User: The target is a putative TonB-dependent receptor from Klebsiella.

Target sequence: MGRLDTNRIIDAISGMGGVRGDFNTGAISHKVNLGYAAQVHTDATAWRMSARNPTTNIYDNHDVAMPDNAYFGGNYHDPLVTSRSRTQGWLLSDTLGFFNDKVLFTAAARHQKVVVRNYSNATGLEDTSSRYTQSRWMPTFGLVYKPWEQLSLYANHTEALQPGSVAPTTAANAGQSTGIAHSKQDEVGVKIDYGTIGGSLALFEIKKPNAISDTAGNYGLDGEQRNRGRRDERLWRADAGTAS

Starting binder: MEIYRQAIIYFQLTPDIELLGKLMRLRNKALIADDDDEEELEQEFQELQQEFQEEYGQFFFIIF

Backbone model:
Amino acid sequence: MGRLDTNRIIDAISGMGGVRGDFNTGAISHKVNLGYAAQVHTDATAWRMSARNPTTNIYDNHDVAMPDNAYFGGNYHDPLVTSRSRTQGWLLSDTLGFFNDKVLFTAAARHQKVVVRNYSNATGLEDTSSRYTQSRWMPTFGLVYKPWEQLSLYANHTEALQPGSVAPTTAANAGQSTGIAHSKQDEVGVKIDYGTIGGSLALFEIKKPNAISDTAGNYGLDGEQRNRGRRDERLWRADAGTAS
Amino acid sequence: MEIYRQAIIYFQLTPDIELLGKLMRLRNKALIADDDDEEELEQEFQELQQEFQEEYGQFFFIIF
Repeated sequence: MGRLDTNRIIDAISGMGGVRGDFNTGAISHKVNLGYAAQVHTDATAWRMSARNPTTNIYDNHDVAMPDNAYFGGNYHDPLVTSRSRTQGWLLSDTLGFFNDKVLFTAAARHQKVVVRNYSNATGLEDTSSRYTQSRWMPTFGLVYKPWEQLSLYANHTEALQPGSVAPTTAANAGQSTGIAHSKQDEVGVKIDYGTIGGSLALFEIKKPNAISDTAGNYGLDGEQRNRGRRDERLWRADAGTAS
Repeated sequence: MEIYRQAIIYFQLTPDIELLGKLMRLRNKALIADDDDEEELEQEFQELQQEFQEEYGQFFFIIF
């Protein structure tokens, strides 16, 4: 493989707003959030690559000339926009507190819409066959349990809808967004705090579509492949001294 | 808790599952935190806020 040079410019802007409320229904506390957010990303990518130099070409596949840069994706010094994505969504959530907030339960719904557009890095014109649009309702759940002051347990589930990865400069579709990914996360955790000794541990798993290159060199999402779950452990240790 | 309310706002904004998961973890920590945890939570929140800004740019938000 020859030398690959890339130039990539990414711009992003976002906005958000919401209404929050707190109230009780009897002994149950409620914290409610209703919100809206939108984000726009643009990606401008260009690349250039040297031709392979066949120092011994006896297989009848001989190149006549070997210039330093033989392959181009757009104007390397002034890249055109190659992908643009818009993500917008609504959120409605309620966190219910029971038993003077010893148990907190969160139920939320998100409606998210993602629009992805891809453009030629040569002409700047949109490739309408690579336009992706998806809307989805997605749940979020959370539970916190504090059986006593020194012990807290939690679990949660959430989902997101996002533009797929932008193809790397080594791919045939460099600079183009690869569709729309629906991803999920589950987490459980524990916190202990006994003054001089404490810590926490969380385990989580993220499921998201895999991004791979196919045999033609196109980088894309395979909706049936799943990213391997990741397990990260986070452990805090309190100082050996006194904690209040 | 101020950190808890800010985490909920970022929870509304992000489509990125990995950042959303970090925000959910921070939210849970804030729900169970005491006063001794405040400095650490604030630092973690600032790191997540910076991560969000690097990916999604400048925020504009309106709260009622």

Expert: All structures and effects on binding here are computed rather than measured, reflecting how a structure prediction model judges the interface.

User: What does Phe11→Leu/Asp16→Leu do? The binder's Phe11 has no steady contact, and Asp16 grazes target Gln162.

Expert: The candidate is predicted to bind much more weakly, so the starting design remains the incumbent. No reliable pose emerges, and the sparse original contacts don't explain why.

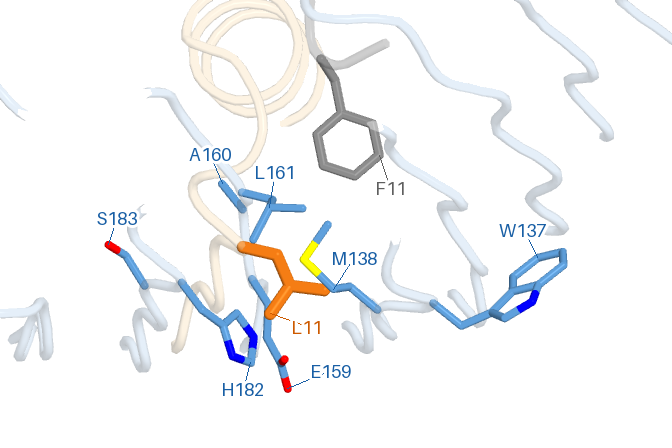
Phe11→Leu is overlaid on the earlier pose near target Met138 and Leu161, with the old side chain gray, the new one orange and target residues blue. The close-ups each come from a single predicted structure, whose polar contacts are dashed; the text goes by what most predictions agree on, which may be fewer bonds.

User: And Gln12→Phe/Asn28→Leu/Asp34→Arg? Gln12 rests on target Leu91, Asn28 on target Tyr154, and Asp34 lies near the target's like-charged Asp193.

Expert: This is predicted to bind more tightly and becomes the incumbent. Phe12's backbone hydrogen-bonds to target Arg110, Leu28 packs against target Val144 and Tyr154, and Arg34 has no steady partner. Added nonpolar packing and relief of repulsion may both contribute.

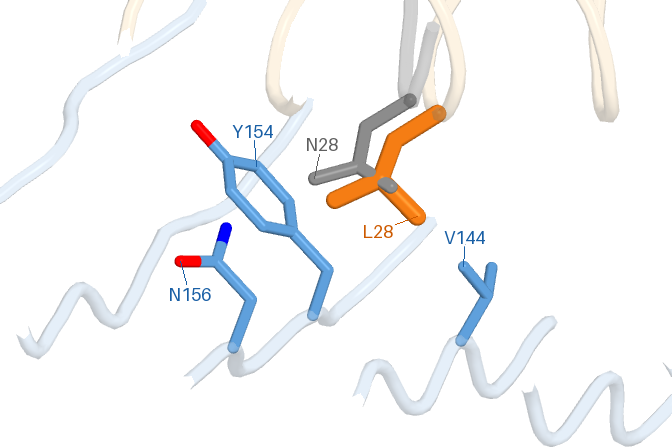
Asn28→Leu is shown with target Val144, Tyr154 and Asn156.

User: What about Ile9→Tyr/Leu20→Ser/Gln58→Met? Ile9 touches target Asn33, Leu20 touches target Thr158, and Gln58 pairs its backbone with target Ala12 and Ser14.

Expert: These changes are predicted to be harmful and are dropped. Tyr9 and Ser20 hydrogen-bond to target Asn33 and Arg110 respectively, but Met58 pairs only with Ser14. The binder's Tyr10 also loses its bond to Asn33, so Tyr9 may simply displace it.

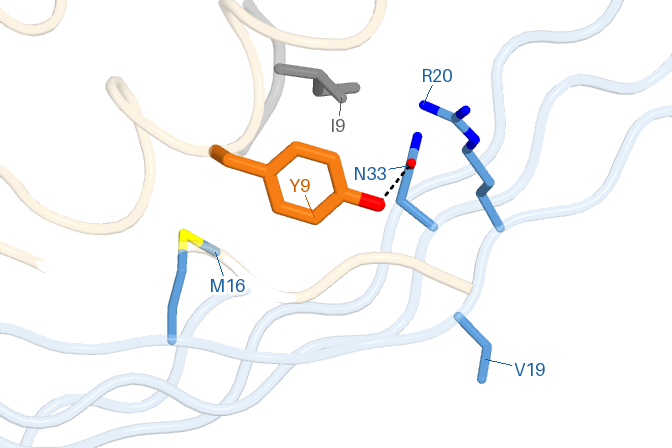
Ile9→Tyr appears near target Met16 and Asn33, with the old binder overlaid on the new pose.

User: How does Gly21→Val/Lys22→Ala/Phe52→Val fare? Gly21 brushes target Gln185 and Glu187, Lys22 has no steady contact, and Phe52 lies against target Met16.

Expert: It is predicted to destabilize the complex greatly, and the incumbent stays. Val21 meets Gln185, but Val52 loses Met16, and the binder's Ile17 loses target Thr158, Glu159 and Lys184. Bulk at position 21 may push that helix away.

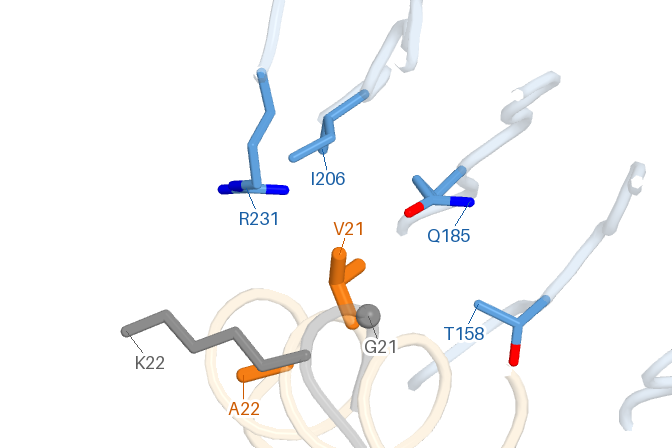
Gly21→Val/Lys22→Ala is shown with target Thr158, Gln185, Ile206 and Arg231.

User: And Gln6→His/Arg27→Tyr/Phe64→Tyr? Gln6 hydrogen-bonds to target Arg20, Arg27 to target Thr95 and Thr106, and Phe64 contacts target Gly18 and Val19.

Expert: The set is predicted to be harmless, with no gain to carry forward. His6 loses Arg20, Tyr64 picks it up, and Tyr27 keeps the Thr95 bond, so gains and losses may cancel.

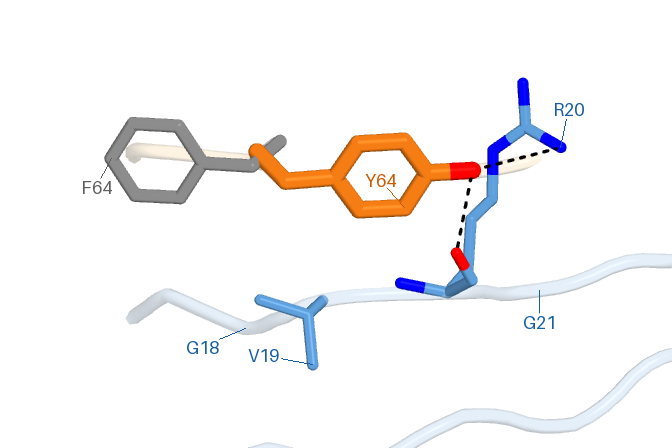
Phe64→Tyr is shown beside target Gly18, Val19 and Arg20.

User: What of Tyr10→Phe/Leu31→Tyr/Gly57→Arg? Tyr10 hydrogen-bonds to the target's Asn33 and Val19 backbone. Leu31 grazes target Leu104, and Gly57 grazes target Ala12 and Ser14.

Expert: This candidate is predicted to bind far more weakly and is discarded. Tyr31 gains packing and Arg57 pairs its backbone with Ala12, but Phe10 holds nothing steadily. The missing hydroxyl plausibly matters in this pose.

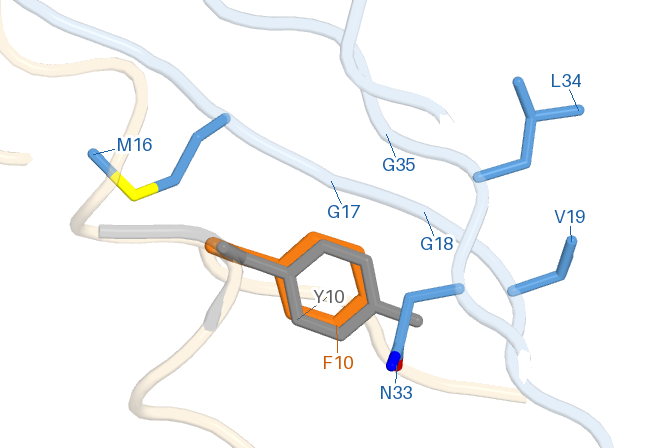
Tyr10→Phe is shown with target Gly18, Val19, Asn33 and Gly35.

User: And Asp36→Pro/Phe60→Thr/Ile62→Thr? Asp36 sits near target Asp193, while Phe60 and Ile62 pair their backbones with the target strand carrying Ser14, Met16 and Gly18.

Expert: The changes are predicted to destabilize the complex and are not kept. The pose shifts, Pro36 has no steady contact, and neither threonine keeps the pairing. Threonine generally suits strands, so larger nonpolar side chains may be what holds this one in place.

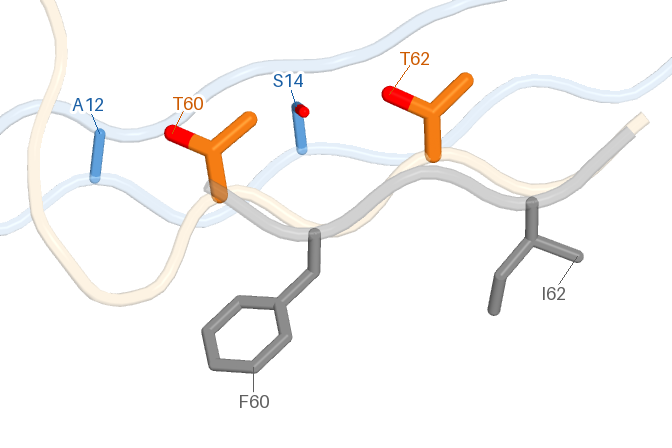
Phe60→Thr/Ile62→Thr appears near target Ala12 and Ser14, with the old binder overlaid on the new pose.

User: What about Asp35→Asn/Phe52→Met/Phe60→Tyr? Asp35 has no steady partner, Phe52 rests on target Met16, and Phe60 pairs with target Ser14 and Met16.

Expert: It is predicted to bind more weakly, leaving the incumbent in place. Tyr60 preserves the pairing and adds target Ile13, but Met52 loses Met16. That loss, also seen with Val52, is a possible cause.

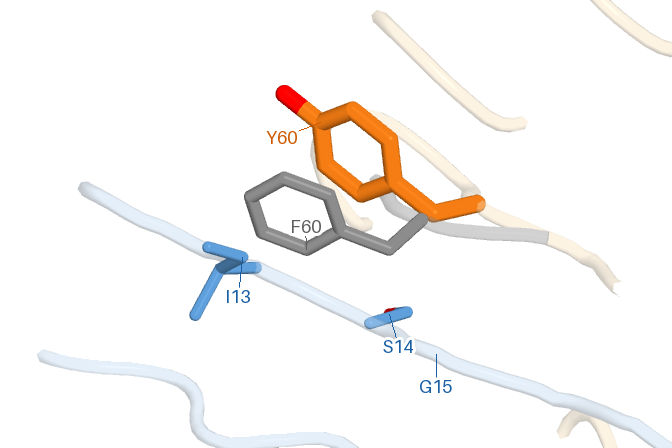
Phe60→Tyr is shown with target Ile13, Ser14 and Gly15.

User: And Leu13→Glu/Asp35→Asn/Gln58→Tyr? Leu13 nestles against target Tyr36, Ala37, Gly89, Trp90 and Leu91. Asp35 has no steady contact, and Gln58 pairs with target Ala12 and Ser14.

Expert: This is predicted to be very harmful and is rejected. Glu13 leaves that patch for target Met16, and Tyr58 trades its pairing for packing on target Gln39. A charge probably suits this largely nonpolar surface poorly.

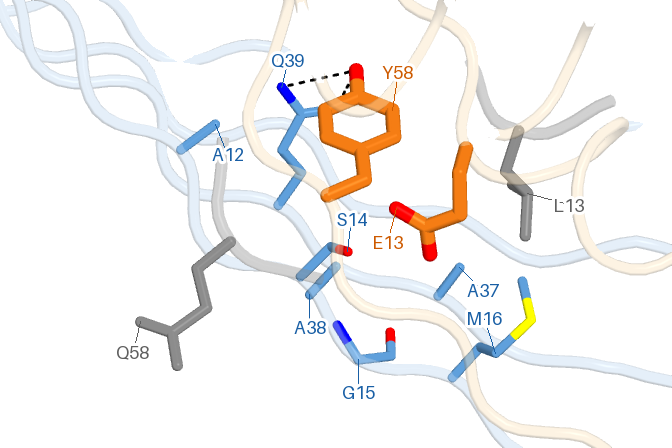
Leu13→Glu/Gln58→Tyr appears near target Met16, Ala37 and Gln39, with the old binder overlaid on the new pose.

User: How about Gln6→Arg/Pro15→Asp/Gln58→Pro? Gln6 bonds to target Arg20, Pro15 skims target Thr87 and Gln162, and Gln58 pairs with target Ala12 and Ser14.

Expert: The candidate is predicted to bind more weakly and is set aside. Asp15 forms a salt bridge with target Arg136, but the pose shifts, Arg6 loses Arg20 and Pro58 loses the pairing. Proline's lack of a backbone NH may contribute.

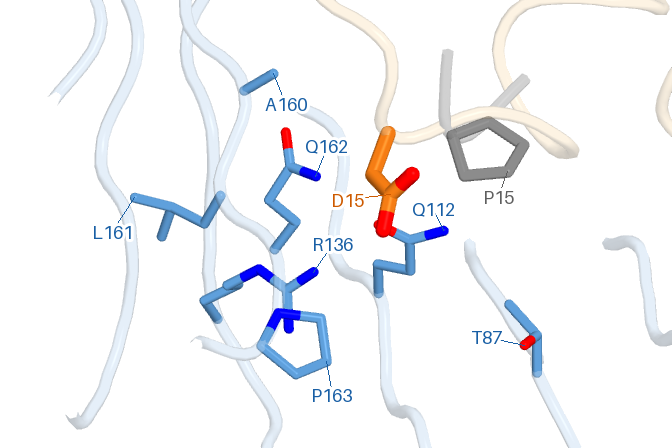
Pro15→Asp is shown with target Thr87, Arg136 and Gln162.

User: And Tyr10→Glu/Pro15→Met/Glu55→Gln? Tyr10 bonds to target Val19 and Asn33, Pro15 skims target Thr87 and Gln162, and Glu55 brushes target Gln39 and His41.

Expert: These are predicted to destabilize the complex, so the incumbent holds. Met15 packs against Thr87 and Gln162, while Glu10 and Gln55 have no steady contacts. Losing Tyr10's bonds may again outweigh the new packing.

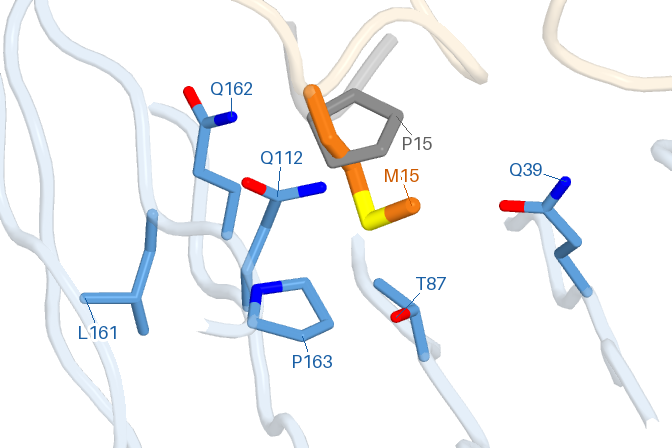
Pro15→Met is shown with target Thr87, Gln112 and Gln162.

User: What does Leu20→Gln/Met24→Phe/Arg27→Tyr do? Leu20 touches target Thr158, Met24 touches target Thr140, Asn156 and Thr158, and Arg27 bonds to target Thr95 and Thr106.

Expert: It is predicted to stabilize the complex and takes over as incumbent. Gln20 hydrogen-bonds to target Arg110, Tyr27 keeps Thr95, and Phe24 spreads over target Thr106, Thr140, Phe141, Gly142 and Asn156. A ring may suit the room left by glycine, though no change is isolated.

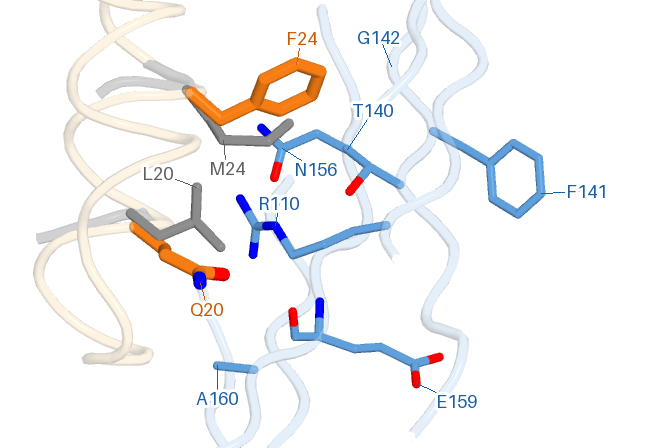
Met24→Phe/Leu20→Gln is shown with target Arg110, Thr140, Gly142 and Asn156.

User: And Arg5→Gln/Phe11→Gln/Phe24→Pro? Arg5 forms a salt bridge with target Asp22, Phe11 now packs on target Thr140 and Thr158, and Phe24 covers the patch around target Gly142.

Expert: This is predicted to bind much more weakly and is dropped. No dependable pose remains. Proline probably disrupts the helix, while the changes also remove aromatic packing and a charge partner for Asp22.

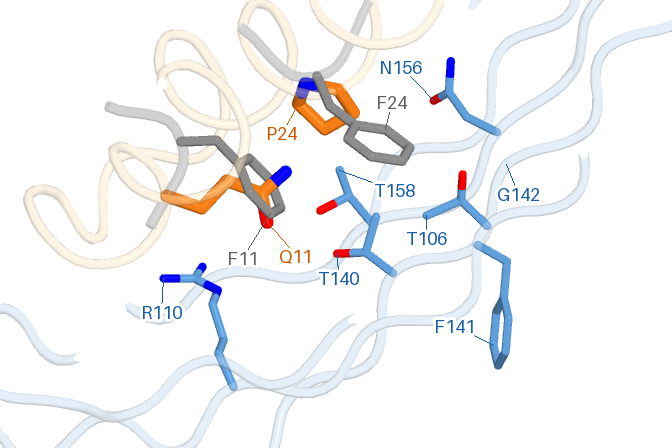
Phe24→Pro/Phe11→Gln is shown with target Arg110, Thr140, Gly142 and Thr158.

User: What about Phe12→Glu/Asp16→Arg/Phe24→Tyr? Phe12 lies against target Met16, Leu91 and Ser93, Asp16 grazes target Ala160 and Gln162, and Phe24 covers target Thr140 and Gly142.

Expert: The set is predicted to be harmful, and the incumbent stays. Arg16 meets Gln162, and Tyr24 adds hydrogen bonds to the target's Thr106 and Gly142 backbone. Glu12 still touches Met16 and Leu91, where burying its charge may be costly.

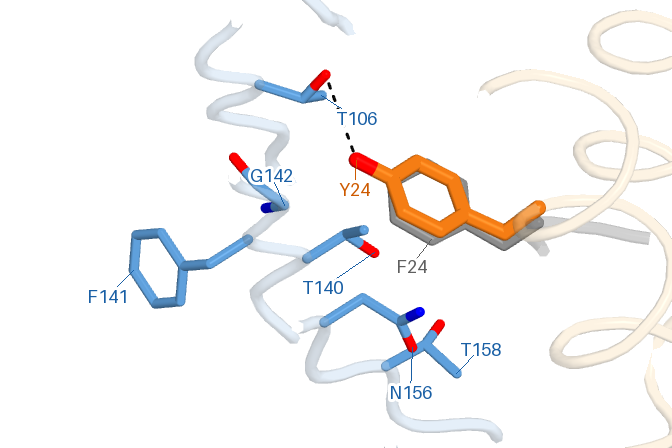
Phe24→Tyr is shown with target Thr106, Thr140, Gly142 and Asn156.

User: And Leu13→Ala/Lys29→Phe? Leu13 now packs on target Gly15 and Met16, with a backbone bond to target Gln39. Lys29 has no steady contact.

Expert: The pair is predicted to bind more tightly and becomes the incumbent. Ala13 keeps the Gln39 bond, Phe29 settles against target Tyr154, Lys191 and Ser200, and the binder's Arg25 gains hydrogen bonds to Tyr154 and Ser200. This new contact area likely outweighs the packing Leu13 supplied.

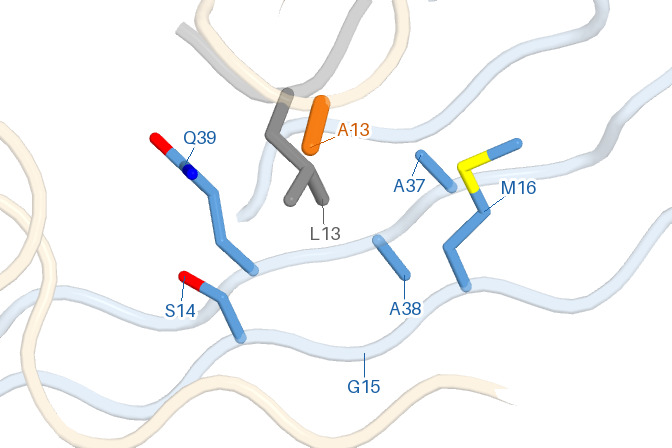
Leu13→Ala is shown with target Gly15, Met16 and Gln39.

User: How does Lys22→Leu/Phe24→Leu fare? Lys22 brushes target Arg231, and Phe24 spans target Thr106, Thr140, Phe141, Gly142 and Asn156.

Expert: It is predicted to bind about as tightly, so the incumbent is retained. Leu22 packs on Arg231, and Leu24 on target Thr140, Asn156 and Thr158. Either leucine serves as well as the ring, or Leu22 offsets a loss.

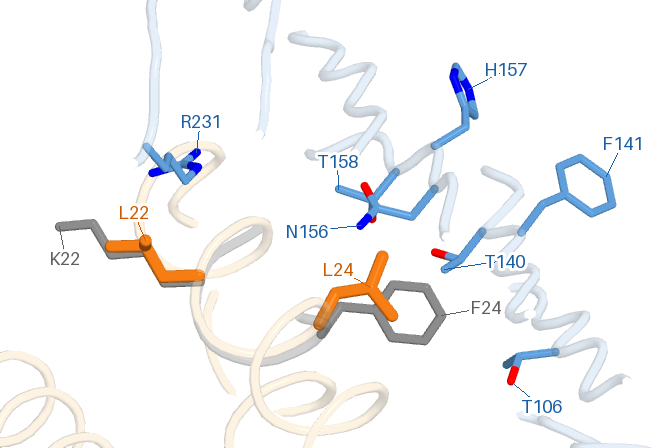
Phe24→Leu/Lys22→Leu is shown with target Thr140, Asn156, Thr158 and Arg231.

User: And Tyr4→His/Leu31→Asp/Phe60→Leu? Tyr4 rests on target Lys31, the binder's Leu31 on target Lys31 and Leu104, and Phe60 pairs with target Ser14 and Met16.

Expert: These changes are predicted to destabilize the complex and are not kept. His4 bonds to target Arg20 and Asp31 forms a salt bridge with Lys31. However, Leu60 loses the Met16 pairing and the binder's Arg5 loses target Asp22, which may cost more.

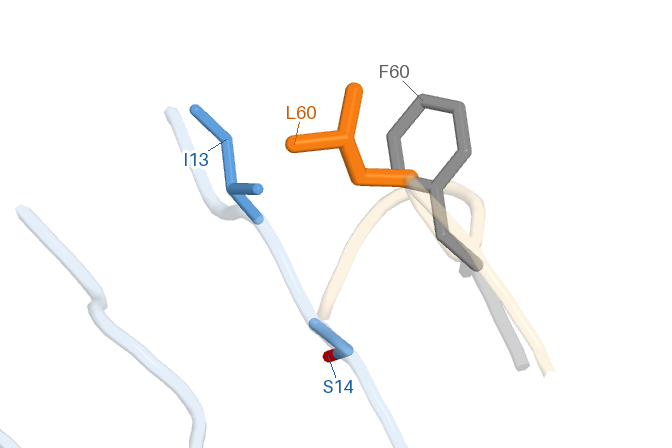
Phe60→Leu is shown with target Ile13 and Ser14.

User: Which design is best overall, and what does this target want?

Expert: The best carries Gln12→Phe/Leu13→Ala/Leu20→Gln/Met24→Phe/Arg27→Tyr/Asn28→Leu/Lys29→Phe/Asp34→Arg. It has a confidently modelled interface and is predicted to bind far more tightly than the start.

Its sequence: MEIYRQAIIYFFATPDIELQGKLFRLYLFALIARDDDEEELEQEFQELQQEFQEEYGQFFFIIF

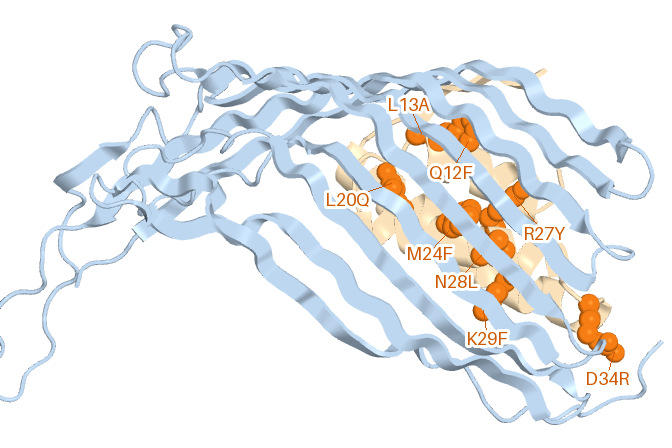
The final complex shows the target in pale blue, the binder in pale orange and the changed side chains as orange spheres.

The predictions favor nonpolar side chains on the target's strands: binder Phe11 on Thr140 and Thr158, Phe12 on Met16 and Leu91, Ile17 around Ala160 and Ile206, Phe24 or perhaps leucine on Thr140 and Asn156, Leu28 on Val144, and Phe29 on Tyr154. They also favor backbone pairing between binder residues 58 to 64 and target Ser14 to Arg20, with bulky nonpolar residues at 60 and 62. Complementary charges complete the interface, with binder Arg5, Glu18, Arg25 and Arg34 meeting target Asp22, Lys208, Glu187 and Asp193 respectively.

Since changes came in groups, individual effects remain inferences. The predictions argue against glutamate at binder positions 12 and 13, proline at 24 or 58, bulk at 21, and replacing Phe52. Replacing Tyr10 also looks unfavorable, although it has no steady contact in the final pose. New hydrogen bonds or salt bridges often fail to help when existing packing or strand pairing is lost.